An exposed beta sheet is awkward for an antibody to bind: acidic and basic side chains lie among small hydrophobic patches, and any polar group that gets buried needs a partner to replace the water it loses. That was the problem posed by the UPF0235 protein FHY64_10160 from Rhodobacterales.

Target sequence: MPDLSHLAEPGTEIAVRVTPKASRARIELADDGTVKVWVTVSPEGGKANDAVIRQLAKALGVPKTALTLVRGAASRDKVVRLDHSTWRRR

Starting antibody Fv: VH: EVQLVQSGAEVKKPGESLKISCKGSGYTFVNDYIAWVRQMPGKGLEWMGMIFPYGGDTRYSPSFQGQVTISADKSITTAYLQWSSLKASDTAMYYCARVIPVFGRMFDYWGQGTLVTVSS VL: DIVMTQTPLSSPVTLGQPASISCRSSQSLVNSEGDTHLSWLQQRPGQPPRLLIYKVSNRYSGVPDRFSGSGAGTDFTLKISRVEAEDVGVYYCMQTLQRPYTFGGGTKVEIK

Predicted structure:
């Protein structure tokens, strides 16, 4: 799991590109600032979104309840916000 | 909210230097490209180049390579567009815009513009 | 460089009537993942450009549903179903598939 905690500023928006049905879970920060997330689940029924949030939270070092999917719920392209004020630091 | 606030209008003479600024707020400045776009009087839009402030990766349109310098100061969340020697043909409105690398590279927030007038 | 060609150059429209703007690219705007890198911008008089549509047909946040985009490959269309006074301005298509990113020449929408 890469350490992306440098992106964990409250209120920040994080650009995410998702690959569903991957052979293994994976997360990377690309050179252009995109956080690429590979999930093993299908895109159906919000399962991919839940997996993206879990992996992103772990890489950022924040609770998943601090992350809000603000754009791209039905898209491989997403924007996720780290909520501004309600989560506890580790 | 995301805001891009540009420096004020400039009136210059040919041969003078100039550095205009674009200050970003309401997002993680270092993690998104900032693009510069020129609009000559009565004309359309031209992409000049962009910078990724985290590492300073800078990309220029071939038409502007060597004509301007794009830079950023992360500590004050500010991007710059700079000329070493202005020409009258540099008279234009200059916009900065945030570029999100997903959704087909969206230019989703734009600064208010900086009018640069270069005349003898 | 990818050349973007817009038609018409000017579109005078009666208030409440539709407007249609065409954009043609000199090559396909589809990337290796099947995404099409075509956006539409609006520039009202005296204002900076504003994003309307991304990836051909997706309205940006806060954009009224009277704006719609369509097209594929090299041929794209922006439609305004019922033109309002606030829609006066210049509209640009833009490709972001490859650098240098390029714009169409613009289409001026005005009330006649």
């Amino acid at each position: 799991m890469p350490d992306l905690s440098h992106l964990a500023e409250p209120g920040t928006e994080i650009a995410v590109r998702v690959t569903p049905k991957a052979s293994r879970a994976r997360i990377e920060l690309a050179d252009d600032g995109t956080v690429k997330v590979w999930v093993t689940v299908s895109p159906e029924g919000g399962k991919a979104n839940d997996a993206v949030i879990r992996q992103l939270a772990k890489a950022l070092g924040v609770p998943k309840t601090a992350l809000t999917l603000v754009r791209g719920a039905a898209s491989r392209d997403k924007v996720v916000r780290l909520d501004h004020s309600t989560w506890r630091r580790r | 909210e995301v805001q891009l606030v540009q420096s004020g209008a400039e009136v210059k003479k040919p041969g003078e230097s100039l550095k205009i600024s674009c200050k970003g707020s309401g997002y993680t400045f270092v993690n998104d490209y900032i693009a510069w776009v020129r609009q000559m009087p009565g004309k359309g839009l031209e992409w000049m180049g962009m910078i990724f402030p985290y590492g300073g990766d800078t990309r220029y349109s071939p038409s502007f390579q060597g004509q301007v310098t794009i830079s950023a100061d992360k500590s004050i969340t500010t991007a710059y567009l700079q000329w070493s020697s202005l020409k009258a043909s540099d008279t234009a409105m200059y916009y900065c815009a945030r570029v999100i690398p997903v959704f087909g590279r969206m230019f989703d927030y734009w600064g208010q513009g900086t009018l640069v007038t270069v005349s003898s | 460089d990818i050349v973007m060609t817009q038609t018409p150059l000017s579109s005078p429209v009666t208030l409440g009537q539709p407007a249609s703007i065409s954009c043609r690219s000199s090559q396909s705007l589809v990337n290796s993942e099947g995404d099409t890198h075509l956006s539409w911008l609006q520039q009202r008089p005296g204002q900076p450009p504003r994003l309307l549509i991304y990836k051909v047909s997706n309205r940006y946040s806060g954009v009224p549903d009277r704006f719609s985009g369509s097209g594929a490959g090299t041929d794209f269309t922006l439609k305004i179903s019922r033109v309002e006074a606030e829609d006066v301005g210049v509209y640009y298509c833009m490709q972001t598939l490859q650098r240098p990113y390029t714009f169409g020449g613009g289409t001026k929408v005005e009330i006649k």

All structures and binding effects here were predicted computationally, and none was measured. HC and LC denote the antibody's heavy and light chains, each numbered sequentially. Every design was made from, and compared with, the best one so far, called the reference.

## Design 1: HC methionine 106 to aspartate

HC Met106, in CDR-H3, only grazed target Arg71. The substitution brought a large predicted loss and was dropped. No reliable pose emerged, so contacts could not explain why an acid failed so near an arginine.

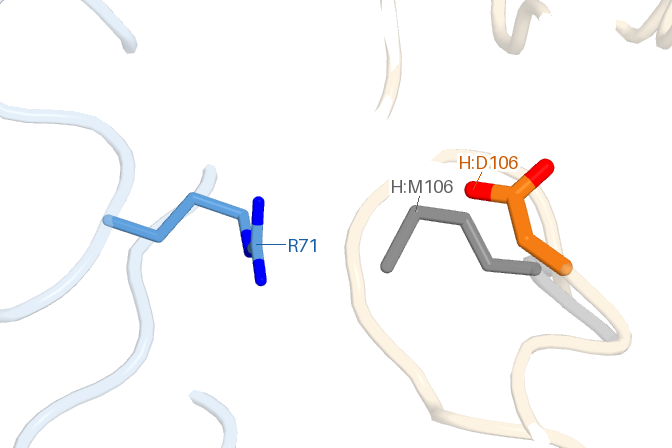
HC methionine 106 (gray) to aspartate (orange), overlaid on the reference pose beside target Arg71 (blue). Only one of the repeated predictions is pictured each time, with dashes for its possible hydrogen bonds; the discussion ignores those that don't recur across predictions.

## Design 2: HC arginine 98 to asparagine

At the base of CDR-H3, HC Arg98 formed a salt bridge with target Glu13. This design was expected to be a much weaker binder and was discarded. Its pose was uncertain. A short, neutral asparagine cannot make that bridge, and it may also have supported the loop less well.

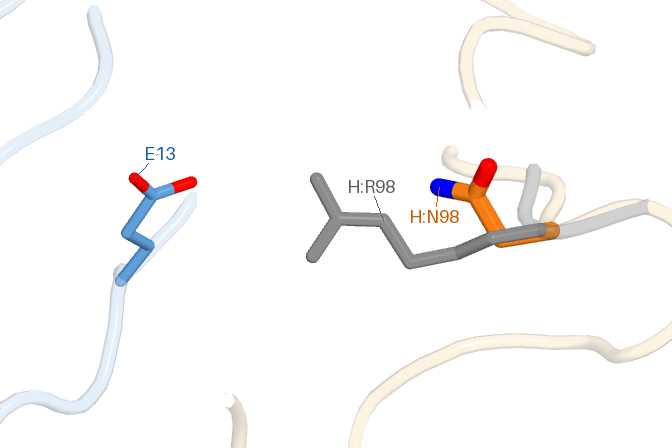
HC arginine 98 to asparagine, overlaid on the reference pose beside target Glu13.

## Design 3: LC glutamate 33 to tyrosine

LC Glu33 in CDR-L1 made a salt bridge with target Arg17. A large predicted loss followed, so glutamate stayed. The complex could not be placed reliably, but a bulky, neutral ring was probably a poor replacement for the arginine's countercharge.

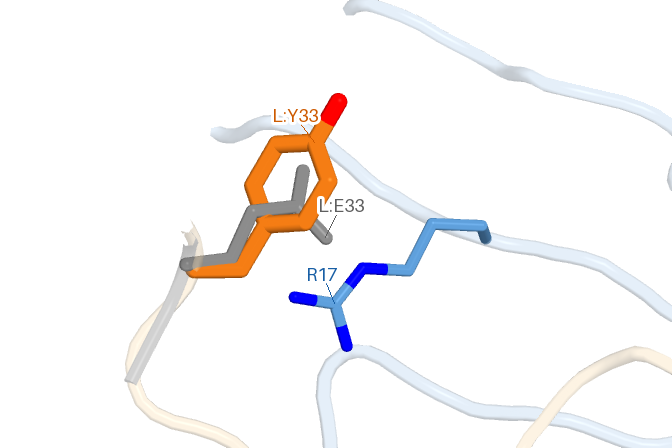
LC glutamate 33 to tyrosine, overlaid on the reference pose beside target Arg17.

## Design 4: LC aspartate 35 to tyrosine

LC Asp35, also in CDR-L1, paired with target Arg17 while sitting near the like charge of target Asp77. The variant was expected to be a far weaker binder and was set aside. There was no dependable pose to inspect. Losing the salt bridge and adding bulk presumably outweighed any relief from repulsion.

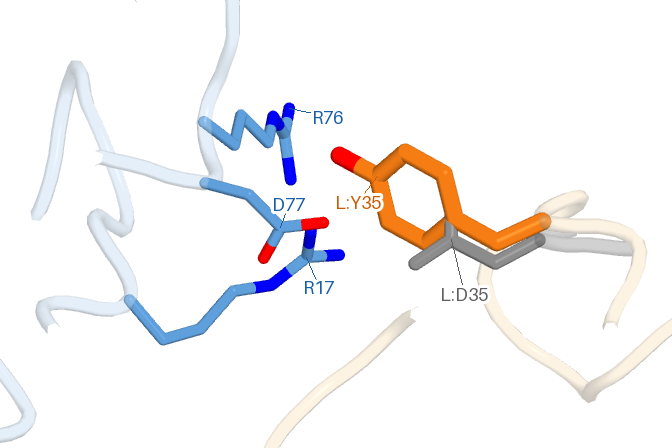
LC aspartate 35 to tyrosine, overlaid on the reference pose with target Arg17, Arg76 and Asp77.

## Design 5: LC glutamine 98 to glycine

LC Gln98 in CDR-L3 had no consistent contact with the target. Predicted binding was essentially unchanged, and the reference stood. Glycine made no lasting contact either, suggesting that this side chain contributed little.

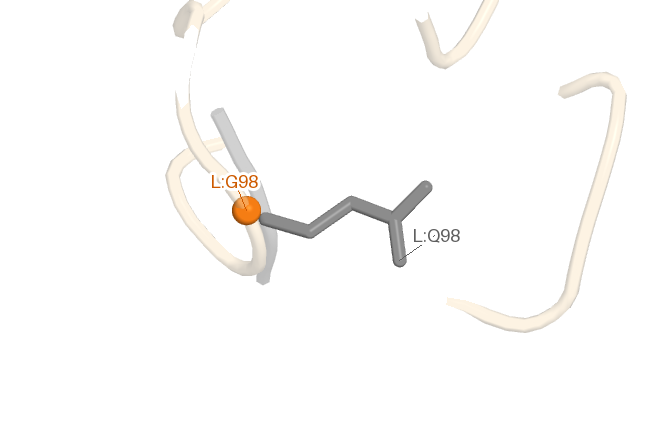
LC glutamine 98 to glycine, with no target residue near enough to draw.

## Design 6: HC valine 102 to lysine

HC Val102 in CDR-H3 rested against target Ala15 and Asp77. Lysine gave a large predicted loss and was not kept. Its binding mode was unresolved. Despite the nearby acid, this spot probably needed a compact, nonpolar side chain against the sheet.

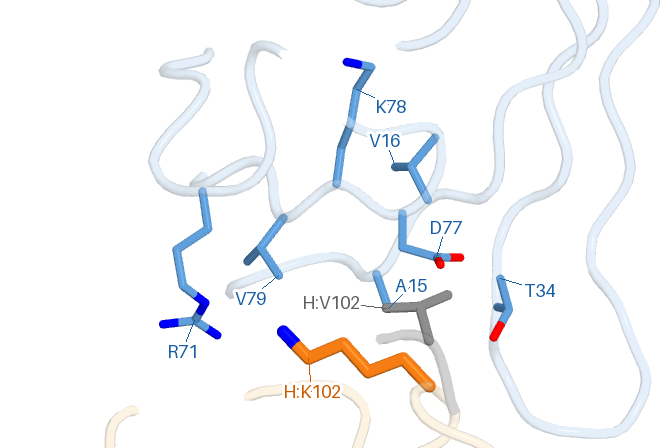
HC valine 102 to lysine, with target residues including Ala15, Val16 and Asp77.

## Design 7: HC phenylalanine 103 to leucine

HC Phe103 in CDR-H3 lay against target Arg71, Gly72, Asp77 and Lys78, and its backbone hydrogen-bonded to that aspartate. With leucine, the antibody was expected to be a much weaker binder, so phenylalanine remained. No trustworthy pose was found. Leucine is hydrophobic too, but it likely could not cover the same surface as a broad, flat ring.

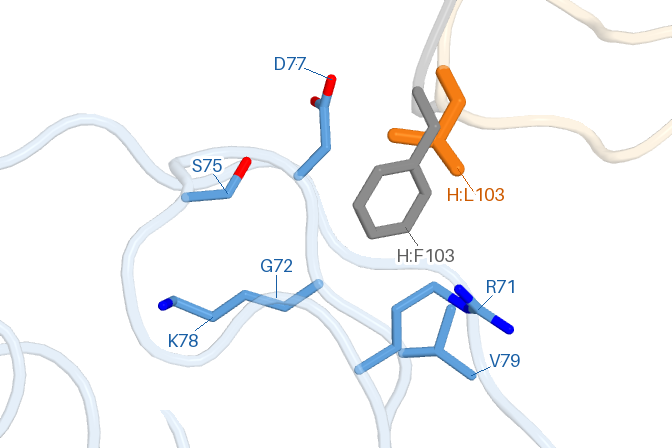
HC phenylalanine 103 to leucine, with target residues including Arg71, Gly72, Asp77 and Lys78.

## Design 8: HC asparagine 31 to aspartate

In CDR-H1, HC Asn31 touched target Leu7 and hydrogen-bonded to the backbone of target Gly33. The predicted loss was large, and asparagine was retained. The pose was uncertain, though chemistry suggests a cause: aspartate keeps the shape but removes a hydrogen-bond donor and puts a charge beside a leucine.

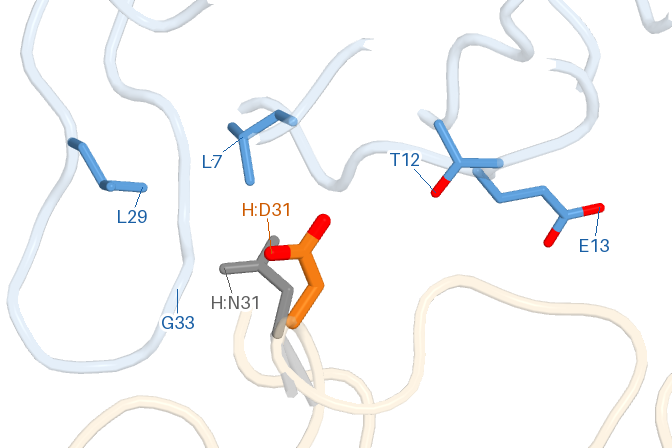
HC asparagine 31 to aspartate, overlaid on the reference pose near target Leu7, Glu13 and Gly33.

## Design 9: HC proline 101 to alanine

HC Pro101 in CDR-H3 nestled against target Ala15, Asp32 and Thr34. Alanine was rejected after a large predicted loss. The model did not settle on a pose. Proline's ring may have supplied both a packing surface and the stiffness to position its neighbors.

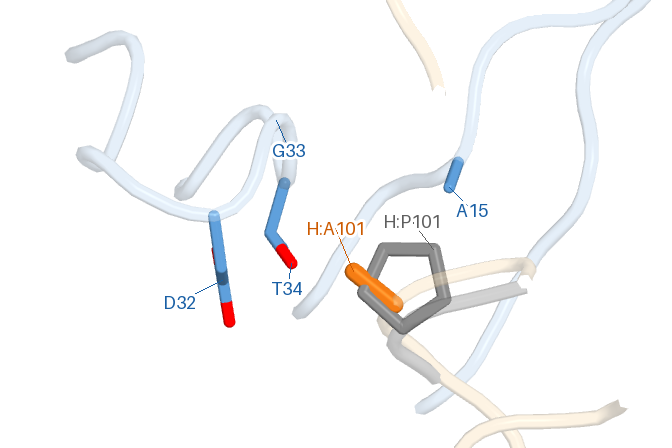
HC proline 101 to alanine, with target Ala15, Asp32, Gly33 and Thr34.

## Design 10: HC tyrosine 33 to histidine

HC Tyr33 in CDR-H1 leaned on target Asp32. Predicted binding stayed about level, leaving the reference in place. Histidine touched the same residue, and HC Phe103 picked up a contact with target Val79. Either ring seemed adequate here.

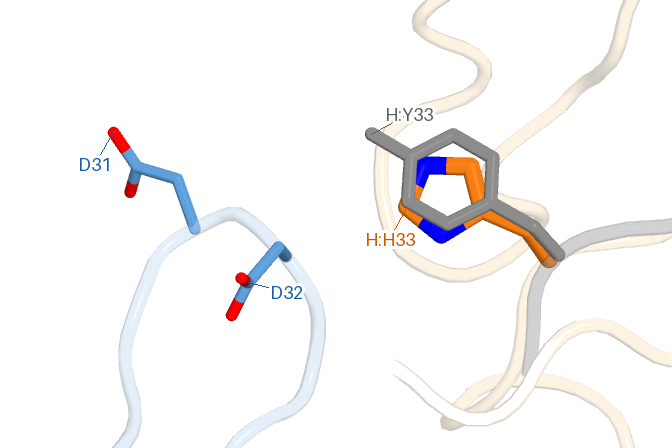
HC tyrosine 33 to histidine, with target Asp31 and Asp32.

## Design 11: HC valine 102 to threonine

This substitution swapped a methyl for a hydroxyl on HC Val102, the residue lying against target Ala15 and Asp77. The result was expected to be a far weaker binder and was dropped. No reliable pose was obtained. Since threonine nearly matches valine in shape, polarity was the likely problem, consistent with the lysine result.

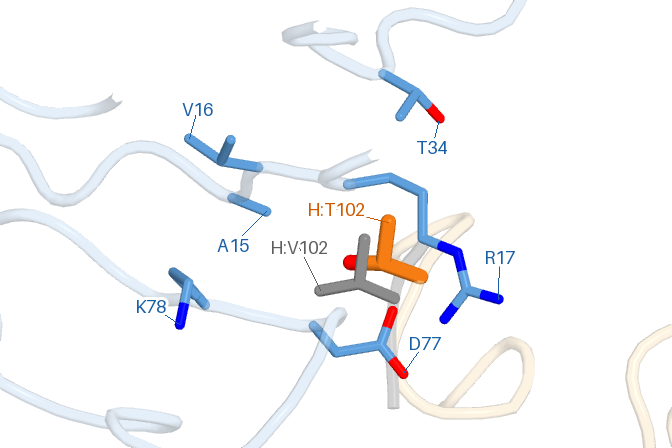
HC valine 102 to threonine, with target residues including Ala15, Arg17 and Asp77.

## Design 12: LC lysine 55 to tyrosine

LC Lys55 in CDR-L2 formed a salt bridge with target Asp77 but sat close to the positive charge of target Arg17. Tyrosine produced a predicted gain, and this design became the reference.

The tyrosine both packed against and hydrogen-bonded to target Asp77, plausibly keeping the acid satisfied without repelling the arginine. Elsewhere, LC Glu33 gained a salt bridge with target Arg76, while HC Arg98 lost its bridge to target Glu13. That bridge therefore looked dispensable here, and its removal may not fully explain design 2.

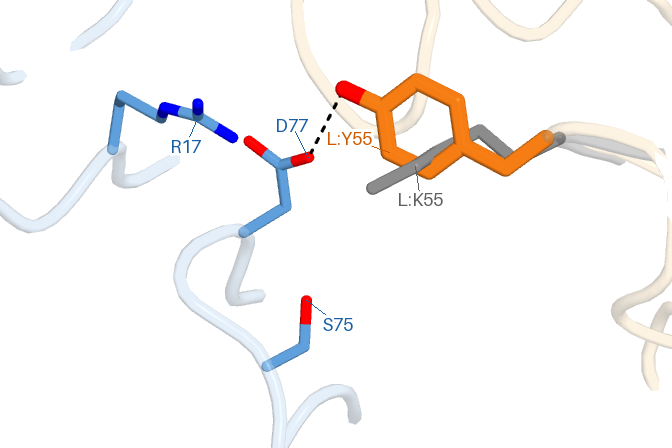
LC lysine 55 to tyrosine, with target Arg17, Ser75 and Asp77.

## Design 13: HC phenylalanine 29 to valine

HC Phe29 in CDR-H1 made no persistent target contact. The valine design was expected to be a stronger binder and took over as the reference, carrying LC Tyr55 with it.

Valine packed against target Glu13, Ile14 and Ala15. HC Tyr27 now reached target Gly11, and HC Val30 touched target Leu7 and formed a backbone-to-backbone hydrogen bond with target Glu13. In exchange, HC Tyr54, Pro101 and Phe103 lost contact with target His6, Asp32 and Gly72, respectively. The smaller, beta-branched residue may have let CDR-H1 lie along the target strand.

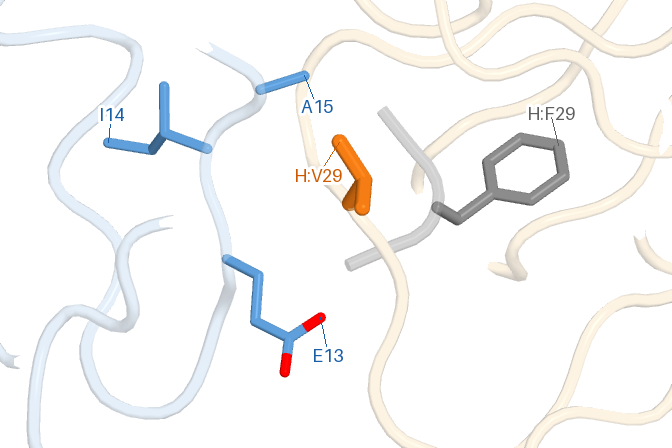
HC phenylalanine 29 to valine, with the earlier binder overlaid on the new pose beside target Glu13, Ile14 and Ala15.

## Design 14: HC tyrosine 27 to glutamine

HC Tyr27 in CDR-H1 rested on target Gly11. The substitution gave a predicted gain and was carried into the reference. Glutamine hydrogen-bonded to the backbone of target Gly11 and packed against target Glu13, although HC Val29 no longer touched target Ile14 or Ala15. A flexible amide probably suited the exposed backbone better than a ring did.

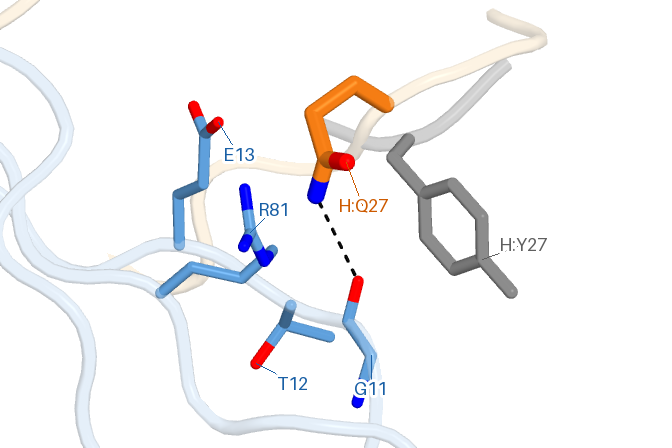
HC tyrosine 27 to glutamine, with target Gly11, Thr12, Glu13 and Arg81.

## Design 15: HC threonine 28 to tyrosine

HC Thr28 in CDR-H1 touched target Thr12 and shared a backbone-to-backbone hydrogen bond with target Glu13. No clear gain or loss was predicted, so threonine stayed. Tyrosine preserved both interactions, suggesting that the backbone mattered more here than the side chain.

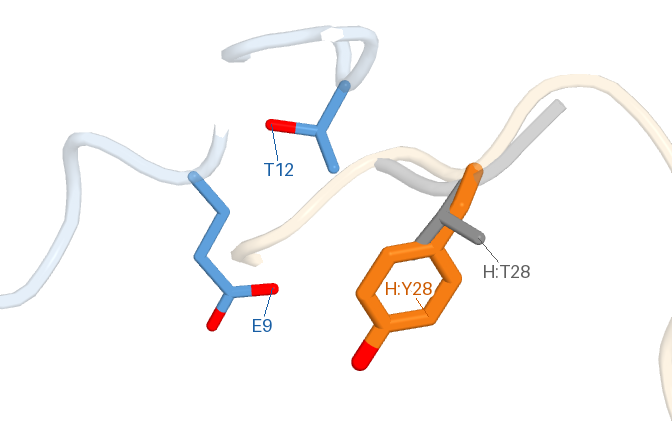
HC threonine 28 to tyrosine, with target Glu9 and Thr12.

## What the predictions favored

Design 14 was the best overall and was expected to be a much stronger binder than the starting Fv. It combined LC lysine 55 to tyrosine, HC phenylalanine 29 to valine and HC tyrosine 27 to glutamine.

Final sequence: VH: EVQLVQSGAEVKKPGESLKISCKGSGQTVVNDYIAWVRQMPGKGLEWMGMIFPYGGDTRYSPSFQGQVTISADKSITTAYLQWSSLKASDTAMYYCARVIPVFGRMFDYWGQGTLVTVSS VL: DIVMTQTPLSSPVTLGQPASISCRSSQSLVNSEGDTHLSWLQQRPGQPPRLLIYYVSNRYSGVPDRFSGSGAGTDFTLKISRVEAEDVGVYYCMQTLQRPYTFGGGTKVEIK

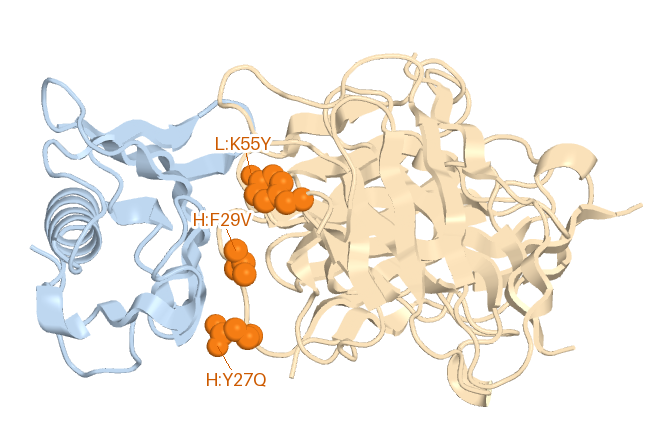
The final complex, with the target pale blue, the binder pale orange and the substituted side chains as orange spheres.

The predictions favored a CDR-H1 that ran along the target strand, with the backbones of HC Thr28 and Val30 bonded to that of target Glu13. That arrangement went with a small branched residue at HC 29 and neutral amides at HC 27 and 31 to engage exposed backbone. In CDR-H3, they favored proline at HC 101, a compact nonpolar side chain at HC 102 and an aromatic ring at HC 103, together covering target Ala15, Thr34, Arg71 and Asp77. The light chain did best with acids at LC 33 and 35 facing target Arg17, and a neutral hydrogen-bond donor at LC 55 for target Asp77.

The modelled results argued against polar residues at HC 102, smaller ones at HC 101 or 103, aspartate at HC 31 or 106, and tyrosine in place of either CDR-L1 acid. They also supported keeping HC Arg98, although its role remained unclear. HC 28, HC 33 and LC 98 each tolerated the one substitution tried, without a predicted gain.